# Fitting a nanobody to an inorganic diphosphatase

The target is an inorganic diphosphatase from Acidobacteriaceae, and the site poses a mixed chemical problem. A largely nonpolar loop lies beside strands that carry lysines, acidic residues and further hydrophobic side chains. A binder has to cover the greasy surface while leaving the nearby charges either solvated or suitably paired.

Target sequence, possibly one domain of the enzyme: MKSLTDPTKLKPINKKDDLLQVIIETPAGSRNKFAYDPDQGIFALKKVLPAGMVFPYDFGFLPQTIAPDGDPLDVLLLMDEPAFPGCAVHARLIGVIEGEQLDGKKKIRNDRCRCCRSQSHVR

Starting nanobody: QVQLVESGGGLVQAGGSLRLSCAASGIPFILYIMAWYRQDPGKQRALVARIDSPGRTYYDDSVKGRFTISRDNAKNTVHLQMNSLKPEDTAVYYCNAFNFIRDIEYWGQGTQVTVSS

Structure prediction before any mutation:
Amino acid sequence: MKSLTDPTKLKPINKKDDLLQVIIETPAGSRNKFAYDPDQGIFALKKVLPAGMVFPYDFGFLPQTIAPDGDPLDVLLLMDEPAFPGCAVHARLIGVIEGEQLDGKKKIRNDRCRCCRSQSHVR
Amino acid sequence: QVQLVESGGGLVQAGGSLRLSCAASGIPFILYIMAWYRQDPGKQRALVARIDSPGRTYYDDSVKGRFTISRDNAKNTVHLQMNSLKPEDTAVYYCNAFNFIRDIEYWGQGTQVTVSS
């Protein structure tokens, strides 16, 4: 029996058109924060945001990447319509957001997030 | 260094108006959901209003129709326009910034609003 495709092993770039392949974890408008659980191989509910708070953009990751925290790189997607957890979206990189975080009093530089615009045409 | 600096509080008579401002620095503002909370003496902080980076808003029922939250992503500021103030609106008002990706939260120092009857 063949196992399901591991989304973290999908190709992150299509060389023919230079688009990124982003795997959606949490859609825009969701109060639920979903994330891929690699131990179980599923997308799981991680937390529920406070009342009145939703994800303002689709949020996901770039396969075959590792951020300093050991997780794949984060991606915010500007989409015409929200996707769903596990959806693969081809997108063009339009920017990078960088920030700094502290762990106690120790400075950690790690809050990079790609900003991408989905392509309605994947070719 | 992260800073949230509130201003615009003060004493006002019932039925009056105030405009609170919060200037944010040291954060990538677009990644943050901004909010105002208020705290009565001896009570927990309570949500007043929230606004996300696209501009979608949420209000506590006690302030709907009277208060308006807004943000300026170019200036890294958030405002709370408070109209038709009541004595029960008397509280310390806090600016709050929440990073929905990293679950990081920052608070301002607070600004006092006092509404006399």

All structures and binding outcomes here are computed, and none is measured. Residues are numbered sequentially along each chain, without an antibody numbering scheme. Every mutation is in the nanobody, and each trial is compared with the reference, the best design so far.

## Trial 1: Y58→F/F98→G/D103→R

In CDR2, Y58 rests on target A51 and G52. In CDR3, F98 touches target M53, and D103 forms a salt bridge with target K47. What happens when a hydroxyl and a ring go and a charge is reversed?

Result: The trio scores far below the reference, with no reliable pose. Lost packing and an arginine facing a lysine are both plausible causes, but their effects cannot be separated.

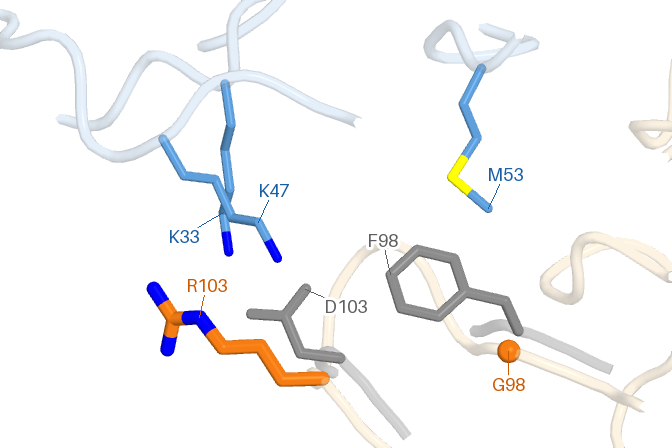
D103→R and F98→G near target K33, K47 and M53, with old side chains gray, new ones orange and target residues blue. Dashes in these pictures mark polar contacts in a single prediction; the text goes by what most predictions agree on, which may be fewer bonds.

## Trial 2: S53→R

S53 in CDR2 only grazes target Y57. How does a long cationic side chain fare here?

Result: It is expected to hurt badly. No dependable pose emerges, and the serine's slight contact does not explain so large a loss.

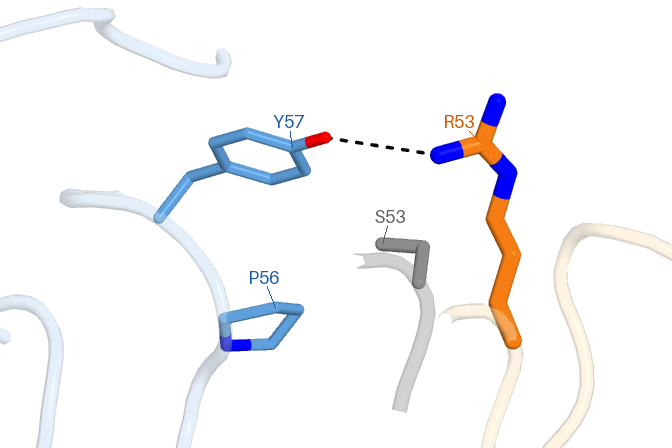
S53→R beside target P56 and Y57.

## Trial 3: I33→L/S53→F/D103→Y

I33 in CDR1 lies against target M53, S53 skims target Y57, and D103 pairs with target K47. What do a leucine and two rings bring?

Result: The design scores level with the reference, which stays. L33 reaches target M53 and P56, Y103 lies along target K47 and L49, and F53 finds no lasting partner. The nanobody shifts, gaining framework contacts through its Y37 and L47 while R50 loses its hold on target P50 and A51. Gains and losses may cancel. Since phenylalanine is accommodated here, bulk alone seems a poor explanation for S53→R.

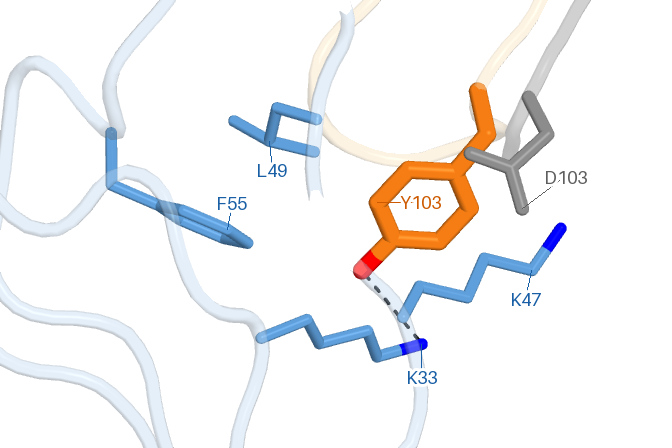
D103→Y among target K33, K47, L49 and F55.

## Trial 4: P54→E/T57→W/R102→D

In CDR2, P54 sits against target P56 and Y57, while T57 has no regular partner. R102 in CDR3 forms salt bridges with target D69 and D111. What comes of adding two acids and a tryptophan?

Result: Together they are expected to help, and all three enter the new reference. E54 lies against target Y57 and hydrogen-bonds to it, and S53 now bonds to it too. W57 makes no consistent contact, and D102 sits near the like charge of target D111. The new hydrogen bonds may outweigh the lost salt bridges, though no single mutation can take the credit.

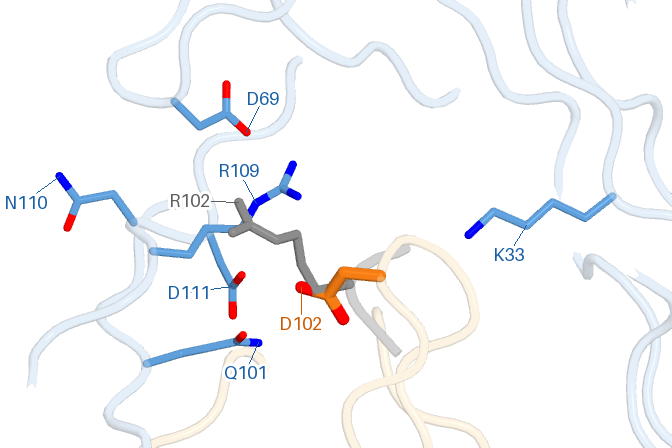
R102→D with nearby target residues including K33, D69, R109 and D111.

## Trial 5: F100→G

The ring of F100 in CDR3 nestles against target F55, P56 and L76. What does deleting it do?

Result: The mutant falls far below the reference and has no trustworthy pose. The ring probably anchors CDR3 on this hydrophobic patch, and glycine may also loosen the loop.

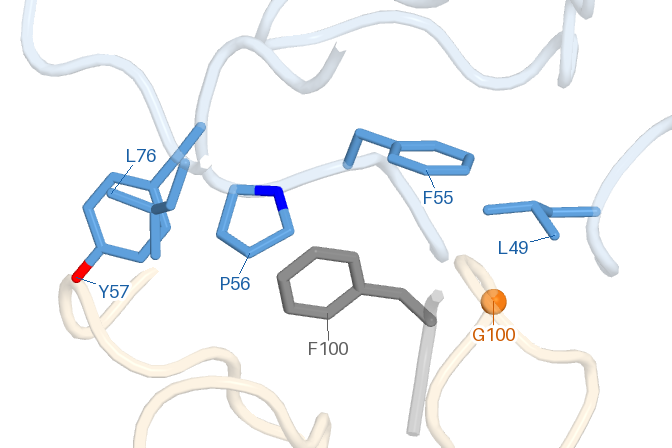
F100→G near target L49, F55, P56, Y57 and L76.

## Trial 6: I101→V/D102→P/D103→N

I101 touches target F59 and makes a backbone hydrogen bond to target K33. D102 lies near target D111, and D103 now pairs with both target K33 and K47. How does this stretch of CDR3 respond to being shorter-branched, stiffer and uncharged?

Result: A heavy loss is predicted, and the pose becomes uncertain. Valine has less reach, proline restricts the backbone and asparagine cannot form salt bridges. Any of these could contribute.

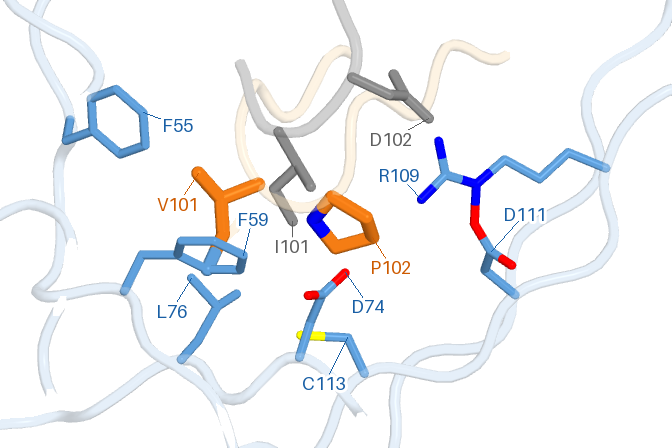
I101→V and D102→P with target residues including F59, D74, L76 and D111.

## Trial 7: Y32→N

Y32 in CDR1 hydrogen-bonds to target Q101. What follows when a small amide replaces it?

Result: Y32→N scores above the reference and is carried forward. N32 has no stable contact of its own. Elsewhere, R56 settles against target V54 and the F100 backbone bonds to target K33, while F98 leaves target L49. The benefit may be indirect, with the smaller residue letting the loops seat differently.

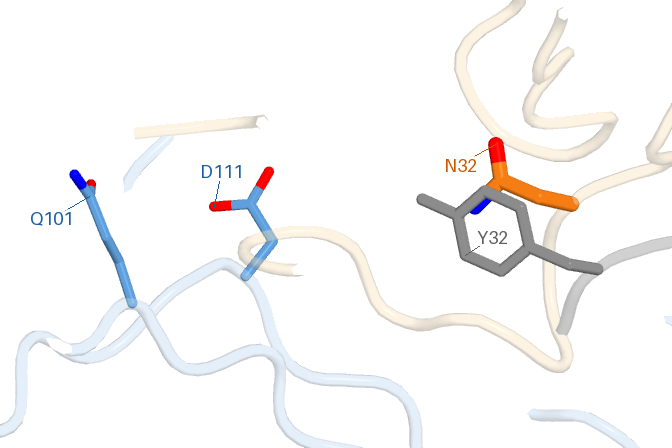
Y32→N near target Q101 and D111.

## Trial 8: Y58→F

Y58 covers target A51 and G52. What does its hydroxyl contribute?

Result: The score is essentially unchanged, and the reference keeps tyrosine. F58 covers the same residues, so the ring appears to do the work. This also makes Y58→F an unlikely cause of the loss in trial 1.

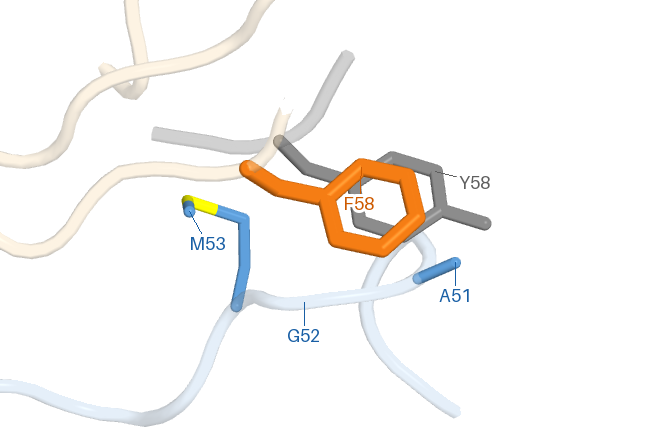
Y58→F beside target A51, G52 and M53.

## Trial 9: F100→G

In the current reference, F100 touches target F55 and P56, and its backbone bonds to target K33. How does glycine fare in this setting?

Result: Once again it is expected to hurt severely, leaving no credible pose. Glycine could in principle keep the backbone bond, which suggests that the ring is needed to hold the loop in place.

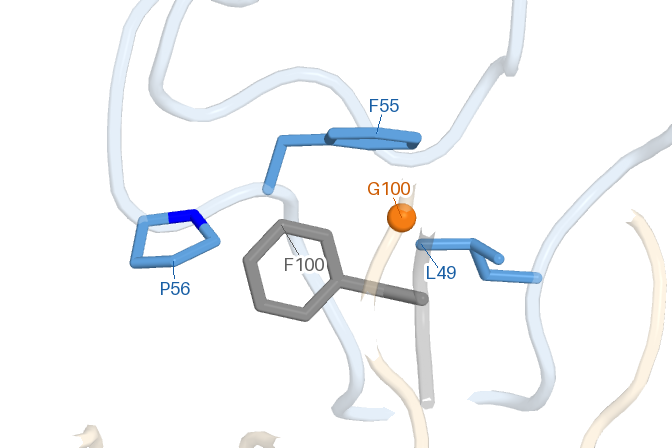
F100→G near target L49, F55 and P56.

## Trial 10: G26→H/R50→W/F100→V

G26 in CDR1 brushes target E100. R50 in CDR2 lies along target P50 and M53 and hydrogen-bonds to the backbone of target A51, while F100 covers target F55 and P56. What happens when two positions gain rings and one loses its ring?

Result: The combination scores far lower, and its placement is unresolved. Valine may be too small to stand in for F100, and tryptophan may not reproduce the arginine's hydrogen bond. The blame cannot be apportioned.

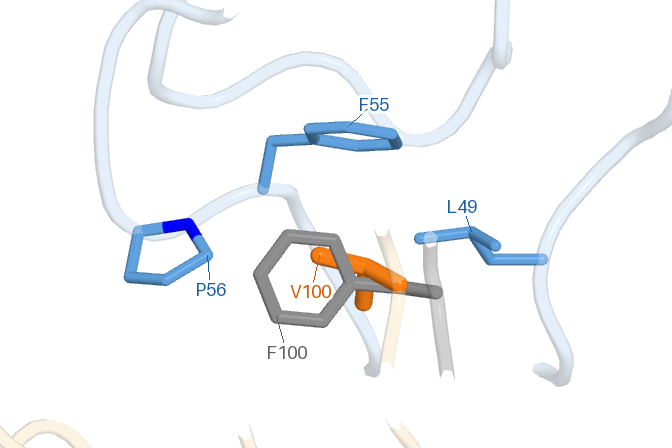
F100→V near target L49, F55 and P56.

## Trial 11: L31→W

L31 in CDR1 sits against target L76 and I97. How does a much larger hydrophobe suit this spot?

Result: Tryptophan is expected to hurt. W31 keeps both partners and adds target C113, so the contacts alone do not explain the drop. The rigid indole may fit less comfortably than leucine.

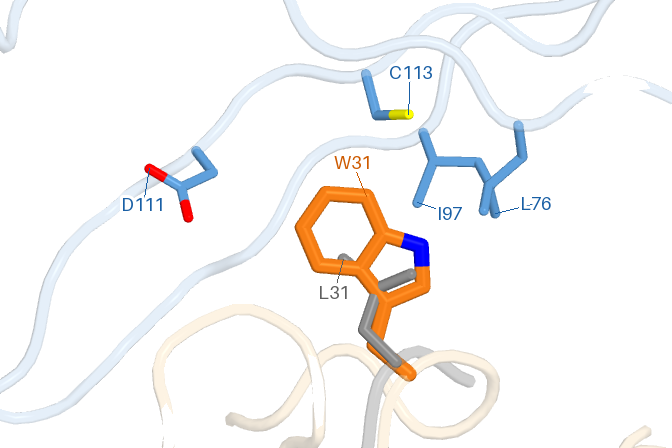
L31→W among target L76, I97, D111 and C113.

## Trial 12: R56→N

R56 in CDR2 leans on target V54. What changes with a short, neutral amide?

Result: The mutant scores below the reference. N56 makes only glancing contact with target M53, and L31 loses target L76. Asparagine seems unable to replace the packing that arginine supplies.

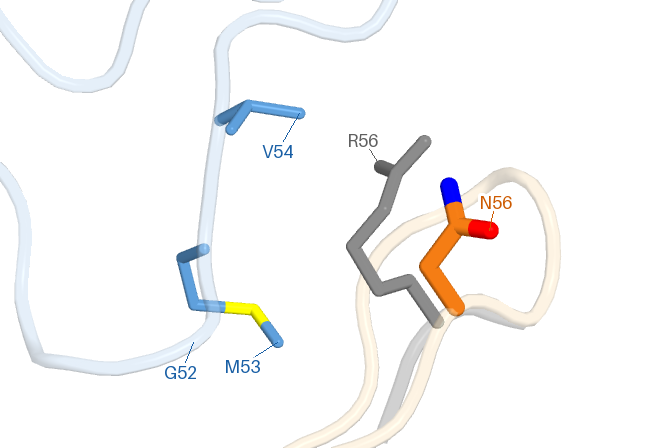
R56→N beside target G52, M53 and V54.

## Trial 13: R56→F/Y58→E/I101→L

R56 meets target V54, Y58 covers target A51 and G52, and I101 touches target F59 while bonding to target K33. What do a ring, an acid and an isomer do in their places?

Result: They are expected to hurt greatly, and no convincing pose is found. A carboxylate is a poor chemical substitute for the ring at 58, but either of the other mutations could also be responsible.

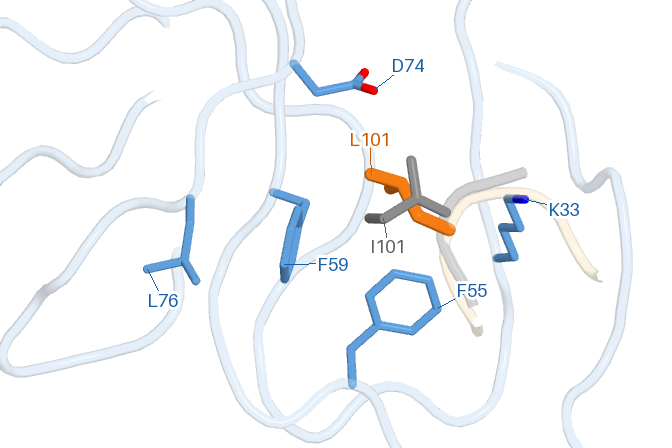
I101→L among target K33, F55, F59, D74 and L76.

## Trial 14: R56→M

Methionine offers much of arginine's length without its charge. How does it fare where R56 touches target V54?

Result: It scores below the reference, and M56 holds no persistent contact. With asparagine also falling short, the arginine's full reach or its charged tip may matter, although it has no salt bridge to the target.

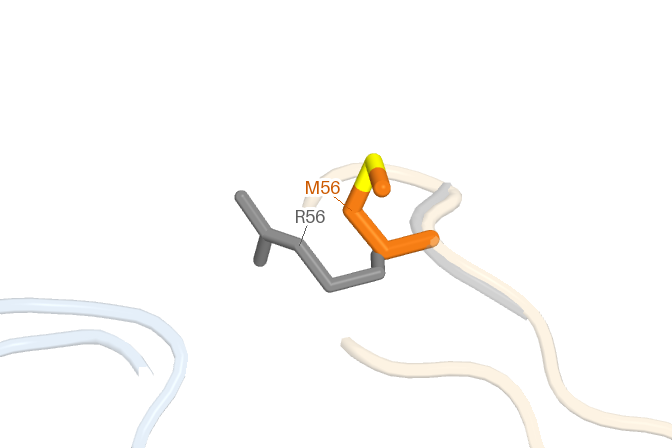
R56→M, with the old binder laid onto the new pose and no target residue close enough to draw.

## Trial 15: G26→T/L31→F/I101→Y

G26 is at the fringe near target E100, L31 meets target L76 and I97, and I101 engages target F59 and K33. What comes of enlarging all three?

Result: The design lands far below the reference. T26 stays marginal, and F31 touches target F59, I97 and C113 but not L76. Y101 keeps the isoleucine's contacts and adds a hydrogen bond to target D74. These contacts do not account for the loss, though two new rings around target F59 could crowd the interface.

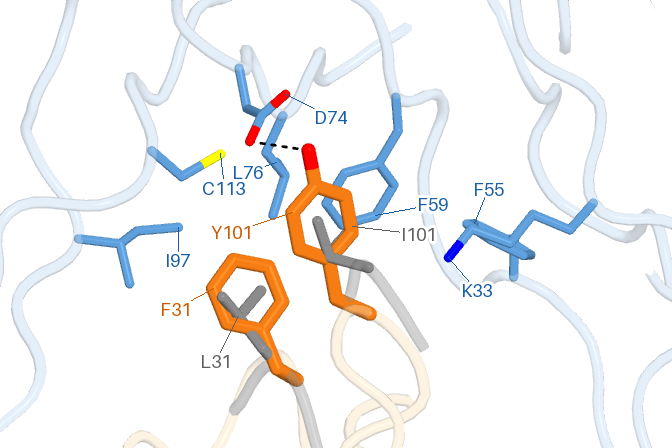
I101→Y and L31→F with target residues including K33, F59, D74, I97 and C113.

## Trial 16: I101→G

I101 uses its side chain against target F59 and its backbone against target K33. What happens with only the backbone left?

Result: Predicted binding suffers greatly. G101 retains the hydrogen bond but loses target F59. F100 picks up that contact, and F98 leaves target P50. The isoleucine side chain evidently supplies packing or loop shape that its neighbors cannot make up.

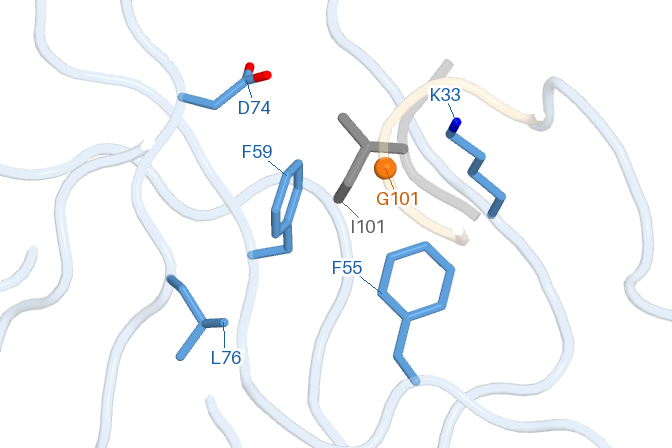
I101→G among target K33, F55, F59, D74 and L76.

## Trial 17: Y58→W

Y58 lies over the small target residues A51 and G52. What does a double ring do there?

Result: Y58→W is expected to hurt. W58 has no sustained contact and the nanobody shifts. R50 loses target P50 and moves its hydrogen bond from target A51 to G52, while framework Y37 and L47 come into contact. Given the neutral Y58→F, this surface seems to suit a single ring.

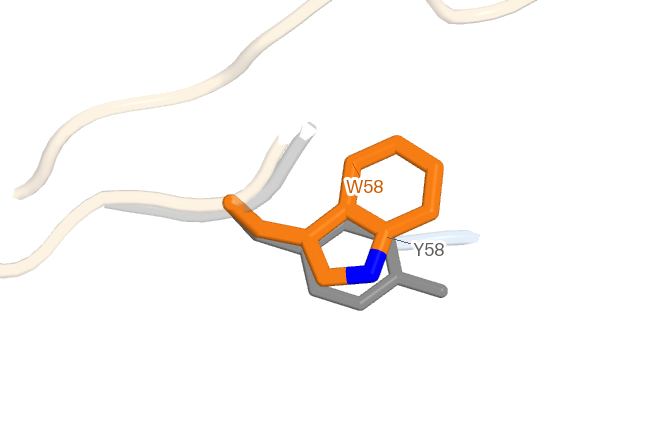
Y58→W, with the old binder overlaid on the new pose and no target residue near enough to show.

## Trial 18: R50→F

R50 lies along target P50 and M53 and bonds to the backbone of target A51. How does a purely nonpolar ring compare?

Result: It scores far below the reference. F50 touches target G52 and M53 but cannot make the hydrogen bond. The pose moves, Y58 loses its partners and F100 loses its bond to target K33, although F98 gains target L49 and M53. The arginine probably keeps the nanobody in register on the loop.

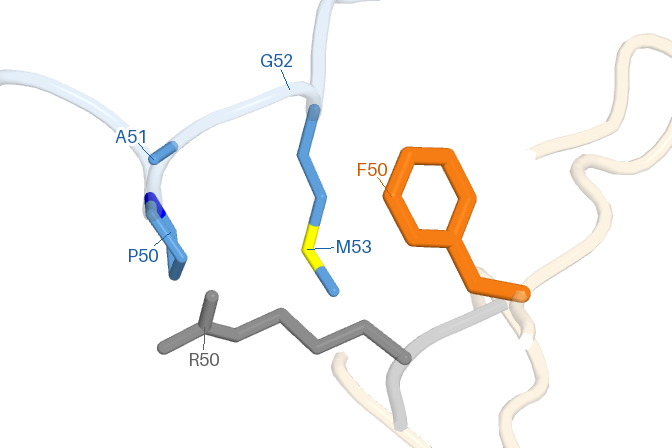
R50→F beside target P50, A51, G52 and M53.

## Trial 19: D103→F

D103 forms a salt bridge with target K33 and rests against target K47. What happens when a ring replaces the charge?

Result: Phenylalanine is expected to help, and this design becomes the reference. F103 lies against target K33, K47, V48 and L49. The F100 backbone bond to target K33 is lost, but D102 is no longer close to target D111. Lysines have long hydrocarbon stems, and covering them along with valine and leucine may be worth more than a salt bridge. Tyrosine finds similar contacts in trial 3, where the accompanying mutations obscure its effect.

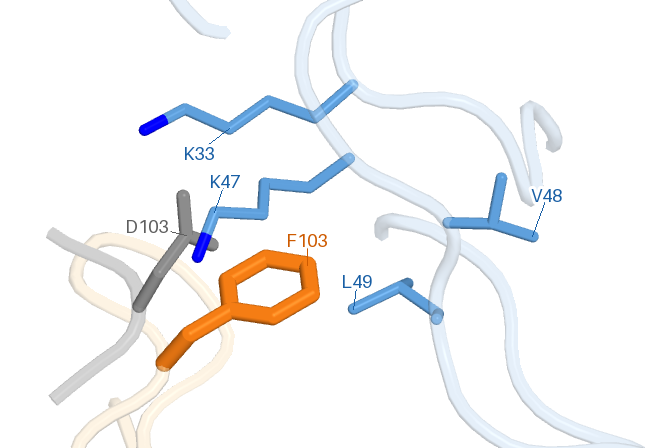
D103→F among target K33, K47, V48 and L49.

## The final design

The best design carries Y32→N/P54→E/T57→W/R102→D/D103→F. It scores far above the starting nanobody, and its interface is predicted with confidence. In this model, D102 forms a salt bridge with target R112.

Final nanobody: QVQLVESGGGLVQAGGSLRLSCAASGIPFILNIMAWYRQDPGKQRALVARIDSEGRWYYDDSVKGRFTISRDNAKNTVHLQMNSLKPEDTAVYYCNAFNFIDFIEYWGQGTQVTVSS

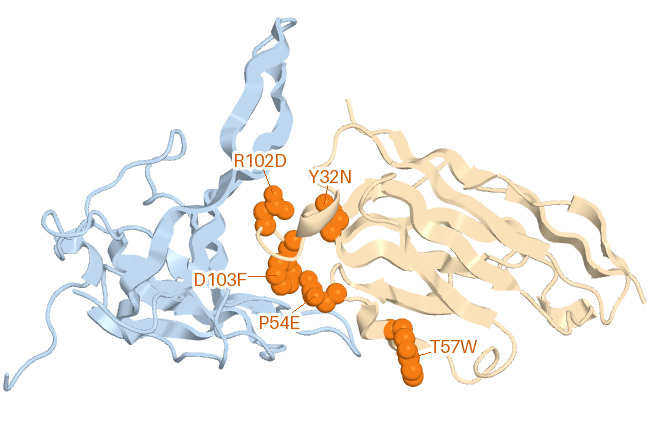
The whole final complex, with the target pale blue, the binder pale orange and side chains that differ from the start as orange spheres.

## What this target wants from a binder

The predictions favor a hydrophobic CDR3. Nanobody F100 supplies a ring for target F55, P56, Y57 and L76, and I101 supplies a branched side chain for target F59 along with a backbone bond to target K33. At nanobody position 103, phenylalanine is preferred to aspartate, even beside lysines.

In CDR2, they favor R50 for its packing and its hydrogen bond to the target A51 backbone, arginine at 56, and a single aromatic ring at 58. Nanobody S53 and E54 offer hydrogen bonds to target Y57, though E54 is supported only as part of a group of mutations. In CDR1, leucine at 31 suits target I97, and asparagine is preferred to tyrosine at 32.

The models argue against glycine at nanobody positions 100 and 101, a ring at 50, arginine at 53, and tryptophan at 31 or 58. Extra contacts alone do not reliably improve predicted binding, and a salt bridge can be worth giving up for a side chain that fits the surrounding surface.